# Refining an antibody Fv against a Sporomusa DGC domain-containing protein

The target was a DGC domain-containing protein from Sporomusa, possibly a single domain of the full protein. Its binding site spanned helices, strands and loops, and mixed charged side chains with nonpolar ones.

Target sequence: MDKKIPVIIPCCGIDSVYGLMTQEIALKVKEEVNKQAKMLGLACLVNGETETVQTIANTPCIVINGCSKECATNIVDIMGGDIDIEYIIDRLVAGVDTASLGTIVRLSESGERQVCEIASKIIADLKLAEKGGEK

Starting Fv: VH: QVQLQESGPGLVKPSETLSLTCSVSGADIDLYFWIWIRQPAGKGLEWIGRFWSFGGPIYNPSLRSRVTMSVDTSKNQFSLKLTSVTAADTAVYYCARDLVYEYRKPEDHYWGQGTLVTVSS VL: DIQMTQSPATLSASVGDRVSITCRASQSVGNFLAWYQQKPGKAPKLLIYKASNLASGVPSRFSGSGSGSEFTLTISSLQPDDFAIYYCQQEESLTYTFGQGTKVEIK

Predicted complex (target, then binder):
């Protein structure tokens, strides 16, 4: 993989706790991987803002979907982005009771723990890709 | 390189417990999802279960009452136990890394070589 | 459980032939379907993920199509190396199920 700094694109959906988790995970990943990494919201992308569209076309995109509808992935694809990796949060935590994770407003202690563990997984994946897939 | 290897007894008596271990090298076991799959001779593949150290396991409903999966982080190993075995449980057992949740350019899709477990008196 | 049914059970074809294998799900699985190739004495190898995406290192003669409840694996020009058993697997329900397999024989 090349040395480009990734752009992180959470879905941030509001219909379940998973959307809030995508935002929290993206923030943790950005802070730990590279402080120069960008987070992009879907609204500016859907609006077709020139710099945003150029960013996703020229930068590895790390997409974090809340659910299997993959709305963020589909939008990035439609707008011509180069998706490096995509994640689907509700599948990552499928063995965990949804109510135990919190609400669309506030994560529970269990939800925050899952956010930390998923962020650690993504950070490790990104560091491995930065070194050309070596493990 | 990531490598997976199954180990355990090749022969198990009926009504006893089948126990297998998958040893993982080249990857931190706590960062990924792991699965067990089995294949009776000359037949198709049957998924047994999936787990991740920090999530709840998901088991095949037809086996759920007899299956337990676990991890030993200090040895970088995960394990399968299947209780009350019969001849129908004779199969090649595979361990594998599950990549369903990170779609794109999977660099490798890692499976063990498989180990035959025979259930016989 | 989602039942996966493959056809045909056995397929005989010559090198260079275009062959297709179908997989039918008992209920919709969206695009969450994978295809595997398994050669004698070896573990399965992933060919296609999410119905139509080619896995890394897989020759471009393999392709997948379909969505919902009906899917097709196509080999555009059969090669001697393609003698194997092929399985579809749904991953929508997260209690994964496989088709019964299709054996491809090269004549």
């Amino acid at each position: 993989m090349d040395k480009k700094i990734p752009v992180i694109i959470p879905c941030c959906g509001i219909d379940s706790v998973y959307g809030l988790m995508t935002q929290e995970i993206a923030l943790k990943v950005k802070e730990e991987v590279n402080k120069q990494a960008k987070m992009l919201g879907l609204a500016c992308l859907v609006n077709g803002e020139t710099e945003t569209v150029q960013t996703i076309a020229n930068t590895p995109c790390i997409v974090i979907n809340g659910c299997s509808k993959e709305c963020a992935t589909n939008i990035v694809d439609i707008m011509g982005g180069d998706i490096d990796i995509e994640y689907i949060i509700d599948r990552l935590v499928a063995g965990v009771d949804t109510a135990s994770l919190g609400t669309i407003v506030r994560l529970s202690e269990s939800g925050e723990r899952q956010v930390c563990e998923i962020a650690s997984k993504i950070i490790a994946d990104l560091k491995l890709a930065e070194k050309g897939g070596e493990k | 390189q990531v490598q997976l290897q199954e180990s355990g007894p090749g022969l198990v008596k009926p009504s006893e417990t089948l126990s297998l271990t998958c040893s993982v090298s080249g990857a931190d076991i706590d960062l990924y999802f792991w699965i067990w799959i089995r294949q009776p001779a000359g037949k198709g593949l049957e998924w047994i279960g999936r787990f991740w150290s920090f999530g709840g396991p998901i088991y095949n409903p037809s086996l759920r009452s007899r299956v337990t999966m676990s991890v030993d982080t200090s040895k970088n190993q995960f394990s399968l136990k299947l209780t009350s075995v019969t001849a129908a449980d004779t199969a090649v057992y595979y361990c594998a890394r599950d990549l369903v949740y990170e779609y794109r350019k999977p660099e490798d899709h890692y499976w063990g070589q498989g180990t035959l477990v025979t259930v016989s008196s | 459980d989602i039942q996966m049914t493959q056809s045909p059970a056995t397929l005989s074809a010559s090198v260079g032939d275009r062959v297709s294998i179908t997989c039918r799900a008992s209920q919709s699985v969206g695009n969450f379907l994978a295809w595997y190739q398994q050669k004698p004495g070896k573990a399965p190898k992933l060919l296609i993920y999410k119905a139509s995406n080619l896995a890394s290192g897989v020759p471009s003669r393999f392709s997948g199509s379909g969505s919902g409840s009906e899917f097709t694996l196509t080999i555009s020009s059969l090669q001697p190396d393609d003698f194997a058993i092929y399985y579809c697997q749904q991953e929508e329900s997260l209690t994964y199920t496989f088709g019964q397999g299709t054996k491809v024989e090269i004549k």

All structures and binding effects described here were computed rather than measured. Antibody residues are marked HC (heavy chain) or LC (light chain), and unmarked residues belong to the target. Numbering runs sequentially along each chain rather than following an antibody scheme. Each step was made on the baseline, the best design up to that point.

## Step 1: HC Y32K

The predicted effect of HC Y32K on binding was strongly negative. In CDR-H1, the tyrosine had hydrogen-bonded to D125, whereas the lysine variant could not be placed reliably on the target. Lysine might in principle pair with that aspartate, but the loss of the ring or the proximity of positively charged K121 may have counted against it. The baseline was unchanged.

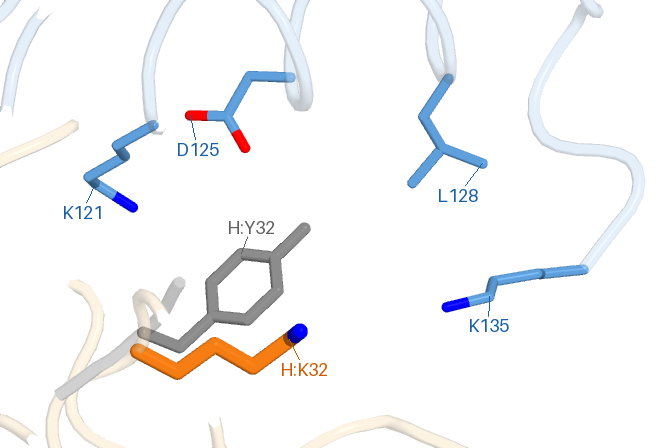
HC Y32K is shown near K121, D125 and L128, with the old side chain gray, the new one orange and target residues blue. Each close-up shows one of several predicted models, with close polar atoms joined by dashes; the description keeps to bonds found in a majority of the models.

## Step 2: HC R97Y/HC Y103F/LC F32N

HC R97Y/HC Y103F/LC F32N was predicted to bind much worse. HC R97 had made no consistent contact, HC Y103 had rested against E86, and LC F32 had covered S68, I88 and R91. The variant had no dependable binding mode and was dropped. Trading the broad CDR-L1 ring for a small amide was a plausible cost, but the three effects could not be separated.

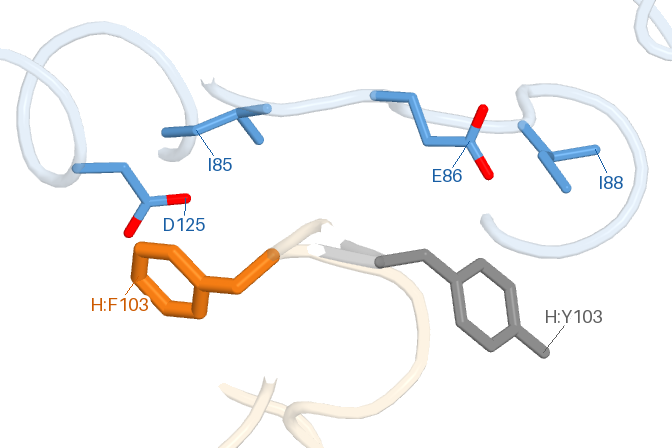
HC Y103F is overlaid on the earlier pose, near I85, E86 and I88.

## Step 3: HC L31V/HC G56D/HC Y101M

For predicted binding, HC L31V/HC G56D/HC Y101M was highly detrimental. The HC L31 backbone had hydrogen-bonded to K121, HC G56 had grazed G95 and V96, and HC Y101 had lain against R91. No trustworthy complex emerged, and the set was discarded. An aspartate beside that nonpolar loop may have been unfavorable, although no substitution was isolated.

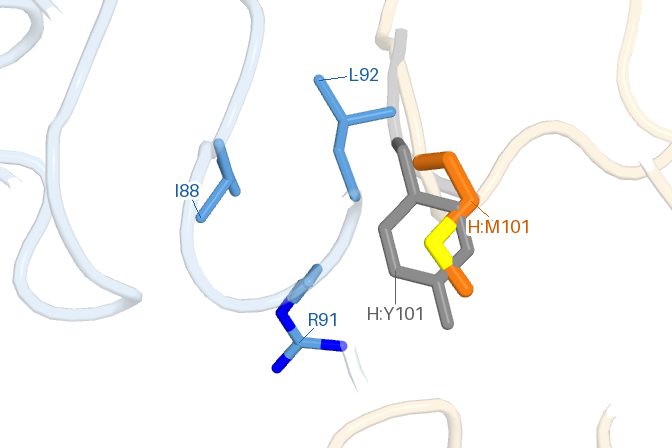
HC Y101M is shown with I88, R91 and L92.

## Step 4: HC R104M

Relative to the baseline, HC R104M made the Fv a far poorer predicted binder. This CDR-H3 arginine had hydrogen-bonded to the I83 backbone and lain along I83 and D84. With methionine, the Fv's position became uncertain, so arginine stayed. Methionine is also long and flexible, which suggested that arginine's charge or hydrogen-bond donors mattered at this acidic edge.

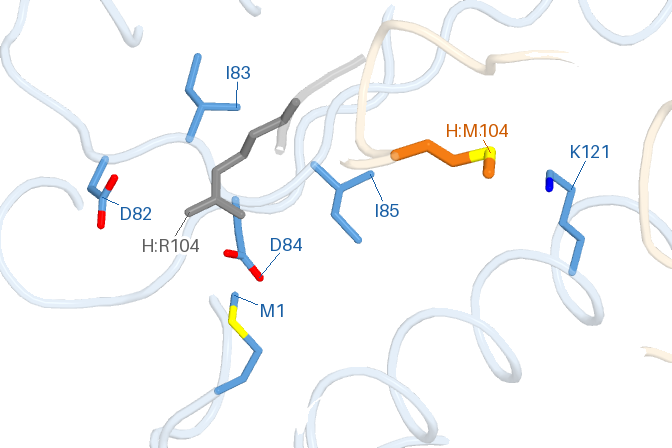
HC R104M is overlaid on the earlier pose, near D82, I83 and D84.

## Step 5: HC F33L

With HC F33L in place, predicted binding was stronger than for the baseline. Both side chains packed against L92, so the contact changes lay in CDR-H3. HC Y101 gained a main-chain hydrogen bond with I88, while HC R104 gave up packing on I83 and formed a salt bridge with D125. The smaller leucine may have let that loop settle differently. This variant became the baseline.

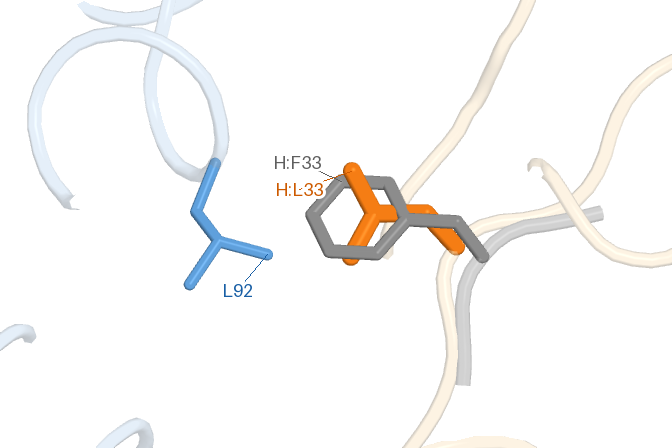
HC F33L is shown beside L92.

## Step 6: HC V100D

HC V100D had a sharply negative effect on predicted binding. The CDR-H3 valine had made no persistent target contact, yet the aspartate variant lacked a reliable pose. No lost contact explained this, though a charge at a nonpolar position could have disturbed the loop. Valine was retained.

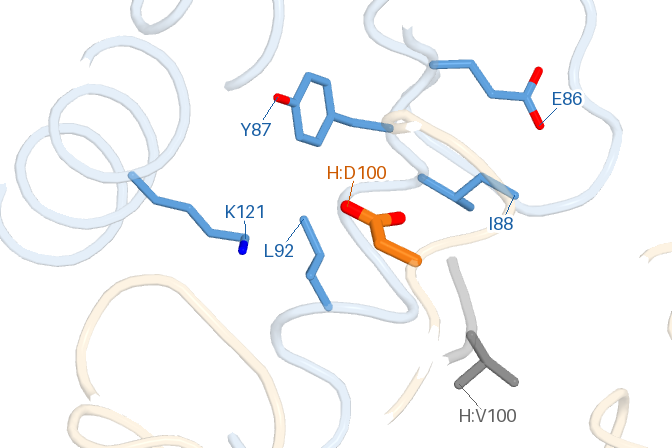
HC V100D is overlaid on the earlier pose, near Y87, I88 and L92.

## Step 7: HC R104S

The HC R104S variant was expected to bind far worse. In this baseline, the arginine packed against I85 and D125 and formed a salt bridge with the latter. Serine offered neither the reach nor the charge, which probably explained why no convincing complex formed. It was not kept.

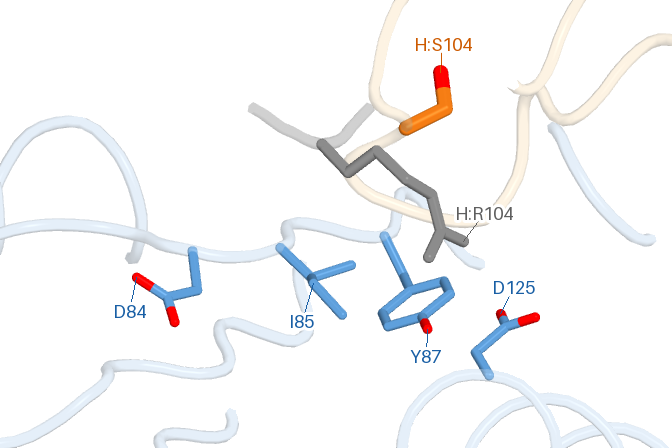
HC R104S is overlaid on the earlier pose, near D84, I85 and D125.

## Step 8: HC R104Y

As far as modelled binding went, HC R104Y was very detrimental. Tyrosine supplied bulk and a hydroxyl but could not replace the salt bridge to D125, and the pose was again uncertain. Three chemically different neutral replacements had now fared badly, pointing to a need for a long, positive side chain. Arginine remained.

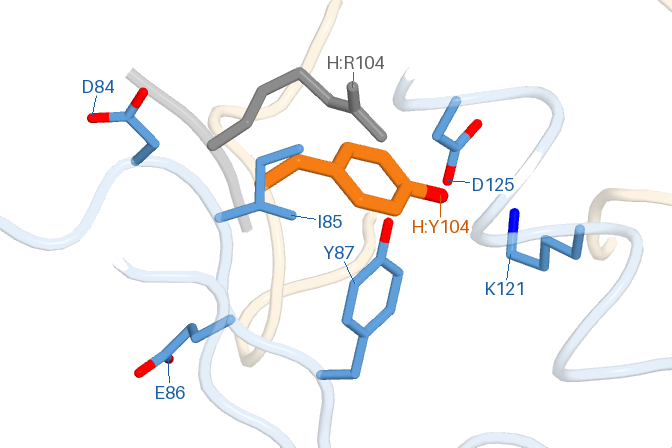
HC R104Y is overlaid on the earlier pose, near I85, K121 and D125.

## Step 9: HC Y32F/HC L33Q/HC G56L

HC Y32F/HC L33Q/HC G56L made the Fv a much poorer predicted binder than the baseline. HC Y32 had only brushed K121, D125 and L128, HC L33 had packed against L92, and HC G56 had skimmed G95 and V96. The variant could not be positioned with confidence and was set aside. A polar amide against L92 or crowding at HC position 56 could each have contributed.

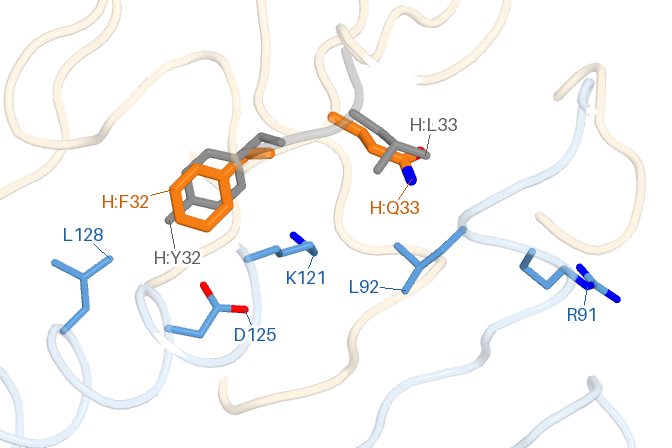
HC Y32F/HC L33Q is shown with L92, K121, D125 and L128.

## Step 10: HC G56A/HC Y103R/LC F32Y

With HC G56A/HC Y103R/LC F32Y in place, modelled binding was weaker than for the baseline. HC A56 packed against G95, and HC R103 preserved the packing and main-chain hydrogen bond with E86. LC Y32 added hydrogen bonds to E70 and the S68 backbone, and HC Y101 gained contacts with K121. Against these gains, HC R97 came close to the like-charged K121. The contacts did not clearly explain the decline, and the baseline stood.

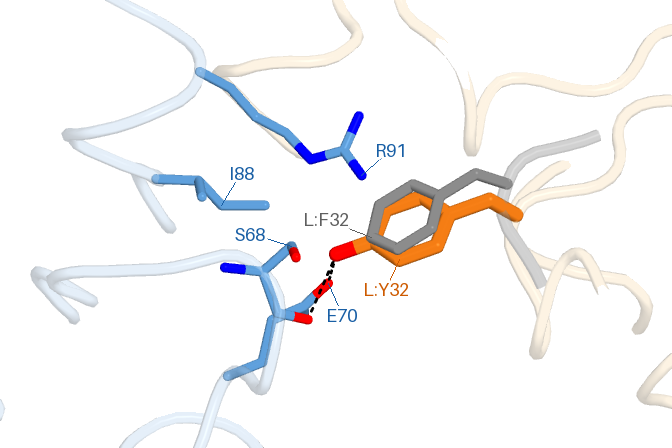
LC F32Y is shown with S68, E70, I88 and R91.

## Step 11: HC Y101L

The computed effect of HC Y101L on binding was negative. Tyrosine had packed against R91 and made a main-chain hydrogen bond with I88, whereas leucine only grazed E86, Y87, I88 and R91. HC Y103 also lost its main-chain bond with E86. New backbone bonds from HC G55 to G95 and V96, and packing of LC L94 on R91, apparently did not offset the looser CDR-H3 fit. Leucine was not adopted.

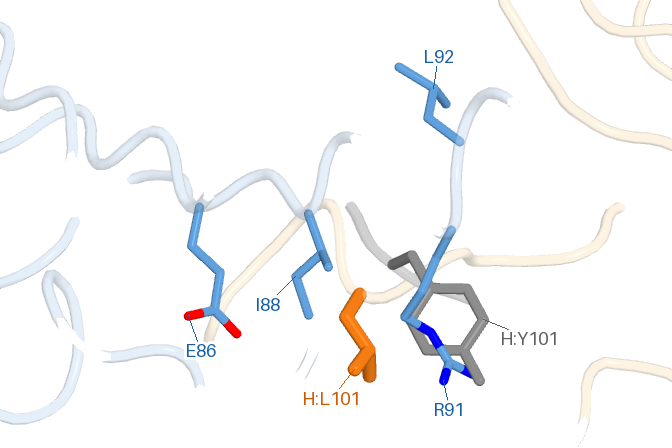
HC Y101L is shown with E86, I88, R91 and L92.

## Step 12: HC W52F

HC W52F was predicted to bind the target much worse. The CDR-H2 tryptophan had packed against I118, while the smaller phenylalanine lay against L92 instead. The salt bridge between HC R104 and D125 also disappeared. The larger indole may have been needed to fill this space and hold the neighboring loops in position, and it was retained.

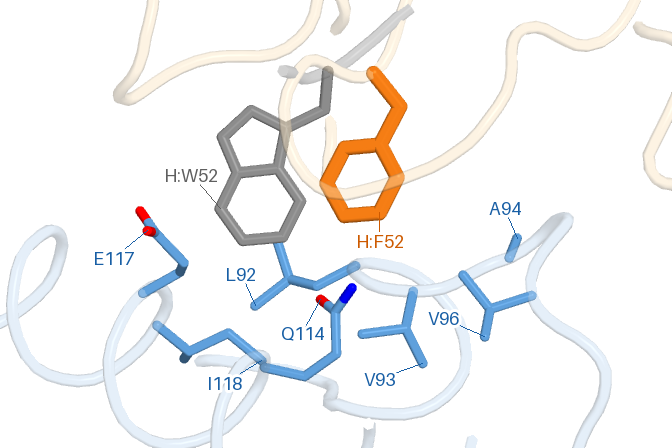
HC W52F is shown with L92, E117 and I118.

## Step 13: HC G55Q

For predicted binding, HC G55Q was beneficial. The CDR-H2 glycine had made only glancing contact with V96 and Q114. Glutamine hydrogen-bonded to Q114 and the backbones of L92 and G95, and packed against V93, G95 and V96. Its neutral amide appeared well suited to the exposed main chain there.

HC G56 also gained a backbone bond with G95, and HC Y101 packed against K121. These gains seemingly outweighed the loss of the bond from HC L31 to K121 and the approach of HC R97 to that lysine. The variant became the baseline.

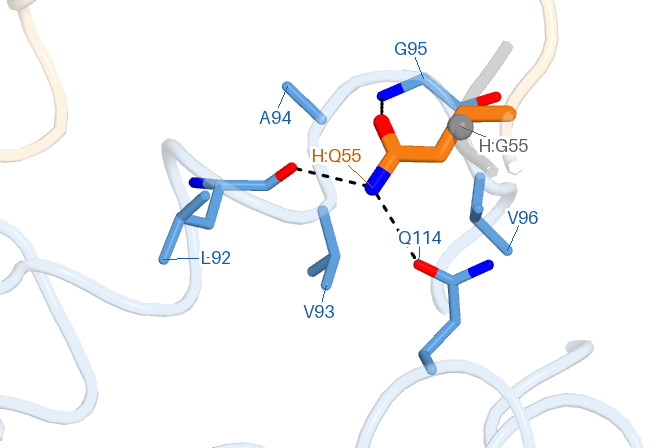
HC G55Q is shown with L92, V93, G95, V96 and Q114.

## Step 14: HC Y101I/E102Y/P106S

Relative to the baseline, HC Y101I/E102Y/P106S made the Fv a better predicted binder. The pose shifted. HC I101 packed against Y87, L92 and K121, without the tyrosine's R91 contact or backbone bond to I88. HC E102 had paired with K121 but sat near the like-charged D125; HC Y102 instead lay against E86 and made a main-chain bond with it. HC position 106 had no consistent contact before or after.

Elsewhere, HC V100 now packed against R91 and L92, HC L31 regained its bond to K121, and HC R97 no longer approached that lysine. HC W52 lost E117, and HC G56 lost its bond with G95. Reduced charge repulsion and better nonpolar packing may have helped, but no single substitution could be credited. All three were carried forward.

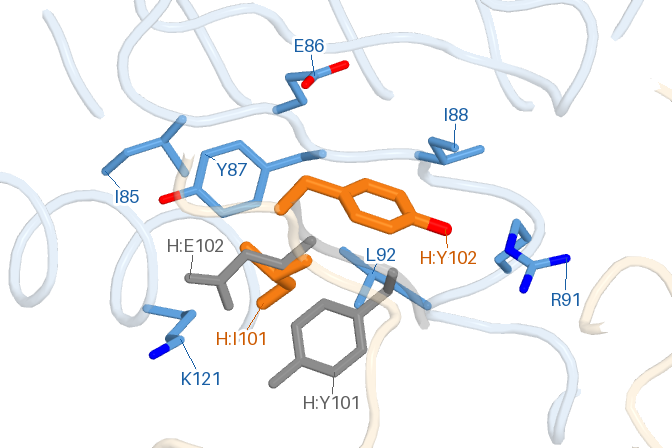
HC Y101I/E102Y is shown with E86, Y87, L92 and K121.

## Step 15: LC E91Q

With LC E91Q in place, predicted binding was about the same as for the baseline. Both residues at this CDR-L3 position hydrogen-bonded to R91 through their backbone, which probably made the side-chain charge dispensable. LC N31 gained a hydrogen bond to E70 without evident benefit. The baseline kept its glutamate.

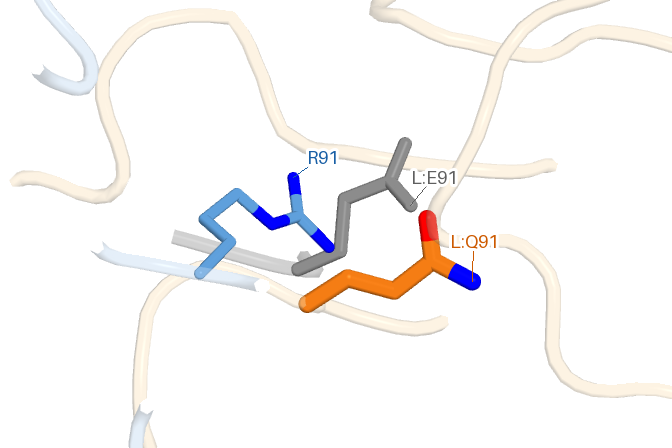
LC E91Q is shown beside R91.

## Step 16: HC Y103A/HC S106N/LC E92Q

The predicted effect of HC Y103A/HC S106N/LC E92Q was strongly negative. HC Y103 had packed against I85 and D125 and hydrogen-bonded to K121 and D125, whereas alanine scarcely reached D84 and I85. LC Q92 lost the backbone bond to R91, and HC N106 made no lasting contact. HC K105 gained a salt bridge with D84, and HC W52 exchanged L92 for E117. Removing the tyrosine was a likely cost, though it was not tested alone. The set was dropped.

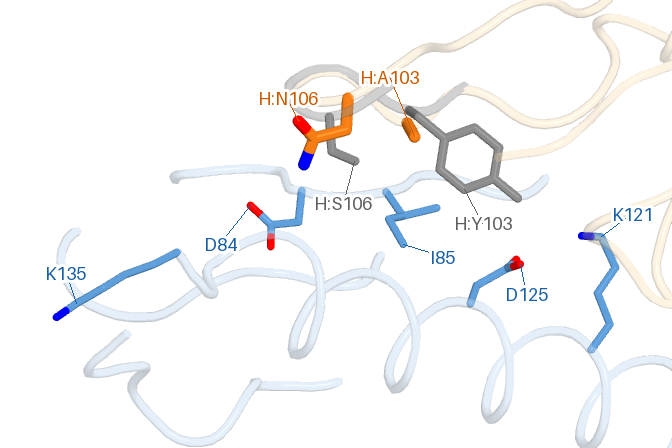
HC Y103A/S106N is shown with D84, I85, K121 and D125.

## The resulting design

The best design came from step 14 and carried HC F33L/G55Q/Y101I/E102Y/P106S, with the light chain unchanged. It was predicted to bind far better than the starting Fv, through a confidently modelled interface.

Final Fv: VH: QVQLQESGPGLVKPSETLSLTCSVSGADIDLYLWIWIRQPAGKGLEWIGRFWSFQGPIYNPSLRSRVTMSVDTSKNQFSLKLTSVTAADTAVYYCARDLVIYYRKSEDHYWGQGTLVTVSS VL: DIQMTQSPATLSASVGDRVSITCRASQSVGNFLAWYQQKPGKAPKLLIYKASNLASGVPSRFSGSGSGSEFTLTISSLQPDDFAIYYCQQEESLTYTFGQGTKVEIK

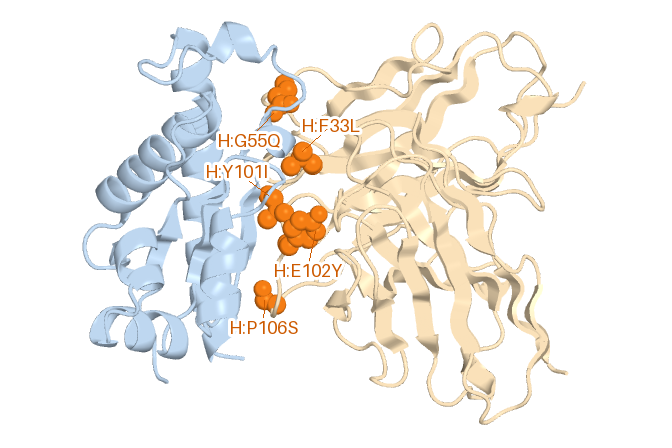
The whole final complex is shown with the target pale blue, the Fv pale orange and the side chains that differ from the start as orange spheres.

## What the predictions favored for this target

Around L92, the predictions favored nonpolar side chains: HC W52, HC V100 and HC I101 all packed there in the final model. Leucine was preferred to phenylalanine at HC position 33. At HC position 55, glutamine's amide suited the exposed backbone of L92 and G95.

The acidic edge favored positive charge. HC R104 finally paired with D77 and E86, HC K105 with D82, and LC K50 with E70 and E86. Aromatic residues covered the mixed surfaces, with HC Y102 on E86, HC Y103 bridging K121 and D125, HC Y32 on K121, and LC F32 across I88 and R91. LC positions 91 and 92 held R91 through their backbones.

The predictions argued most clearly against neutral replacements for HC R104, a smaller ring at HC W52, lysine at HC position 32 and aspartate at HC position 100. HC Y101L was also unfavorable on its own. Substitutions tested only in combination remained individually unresolved.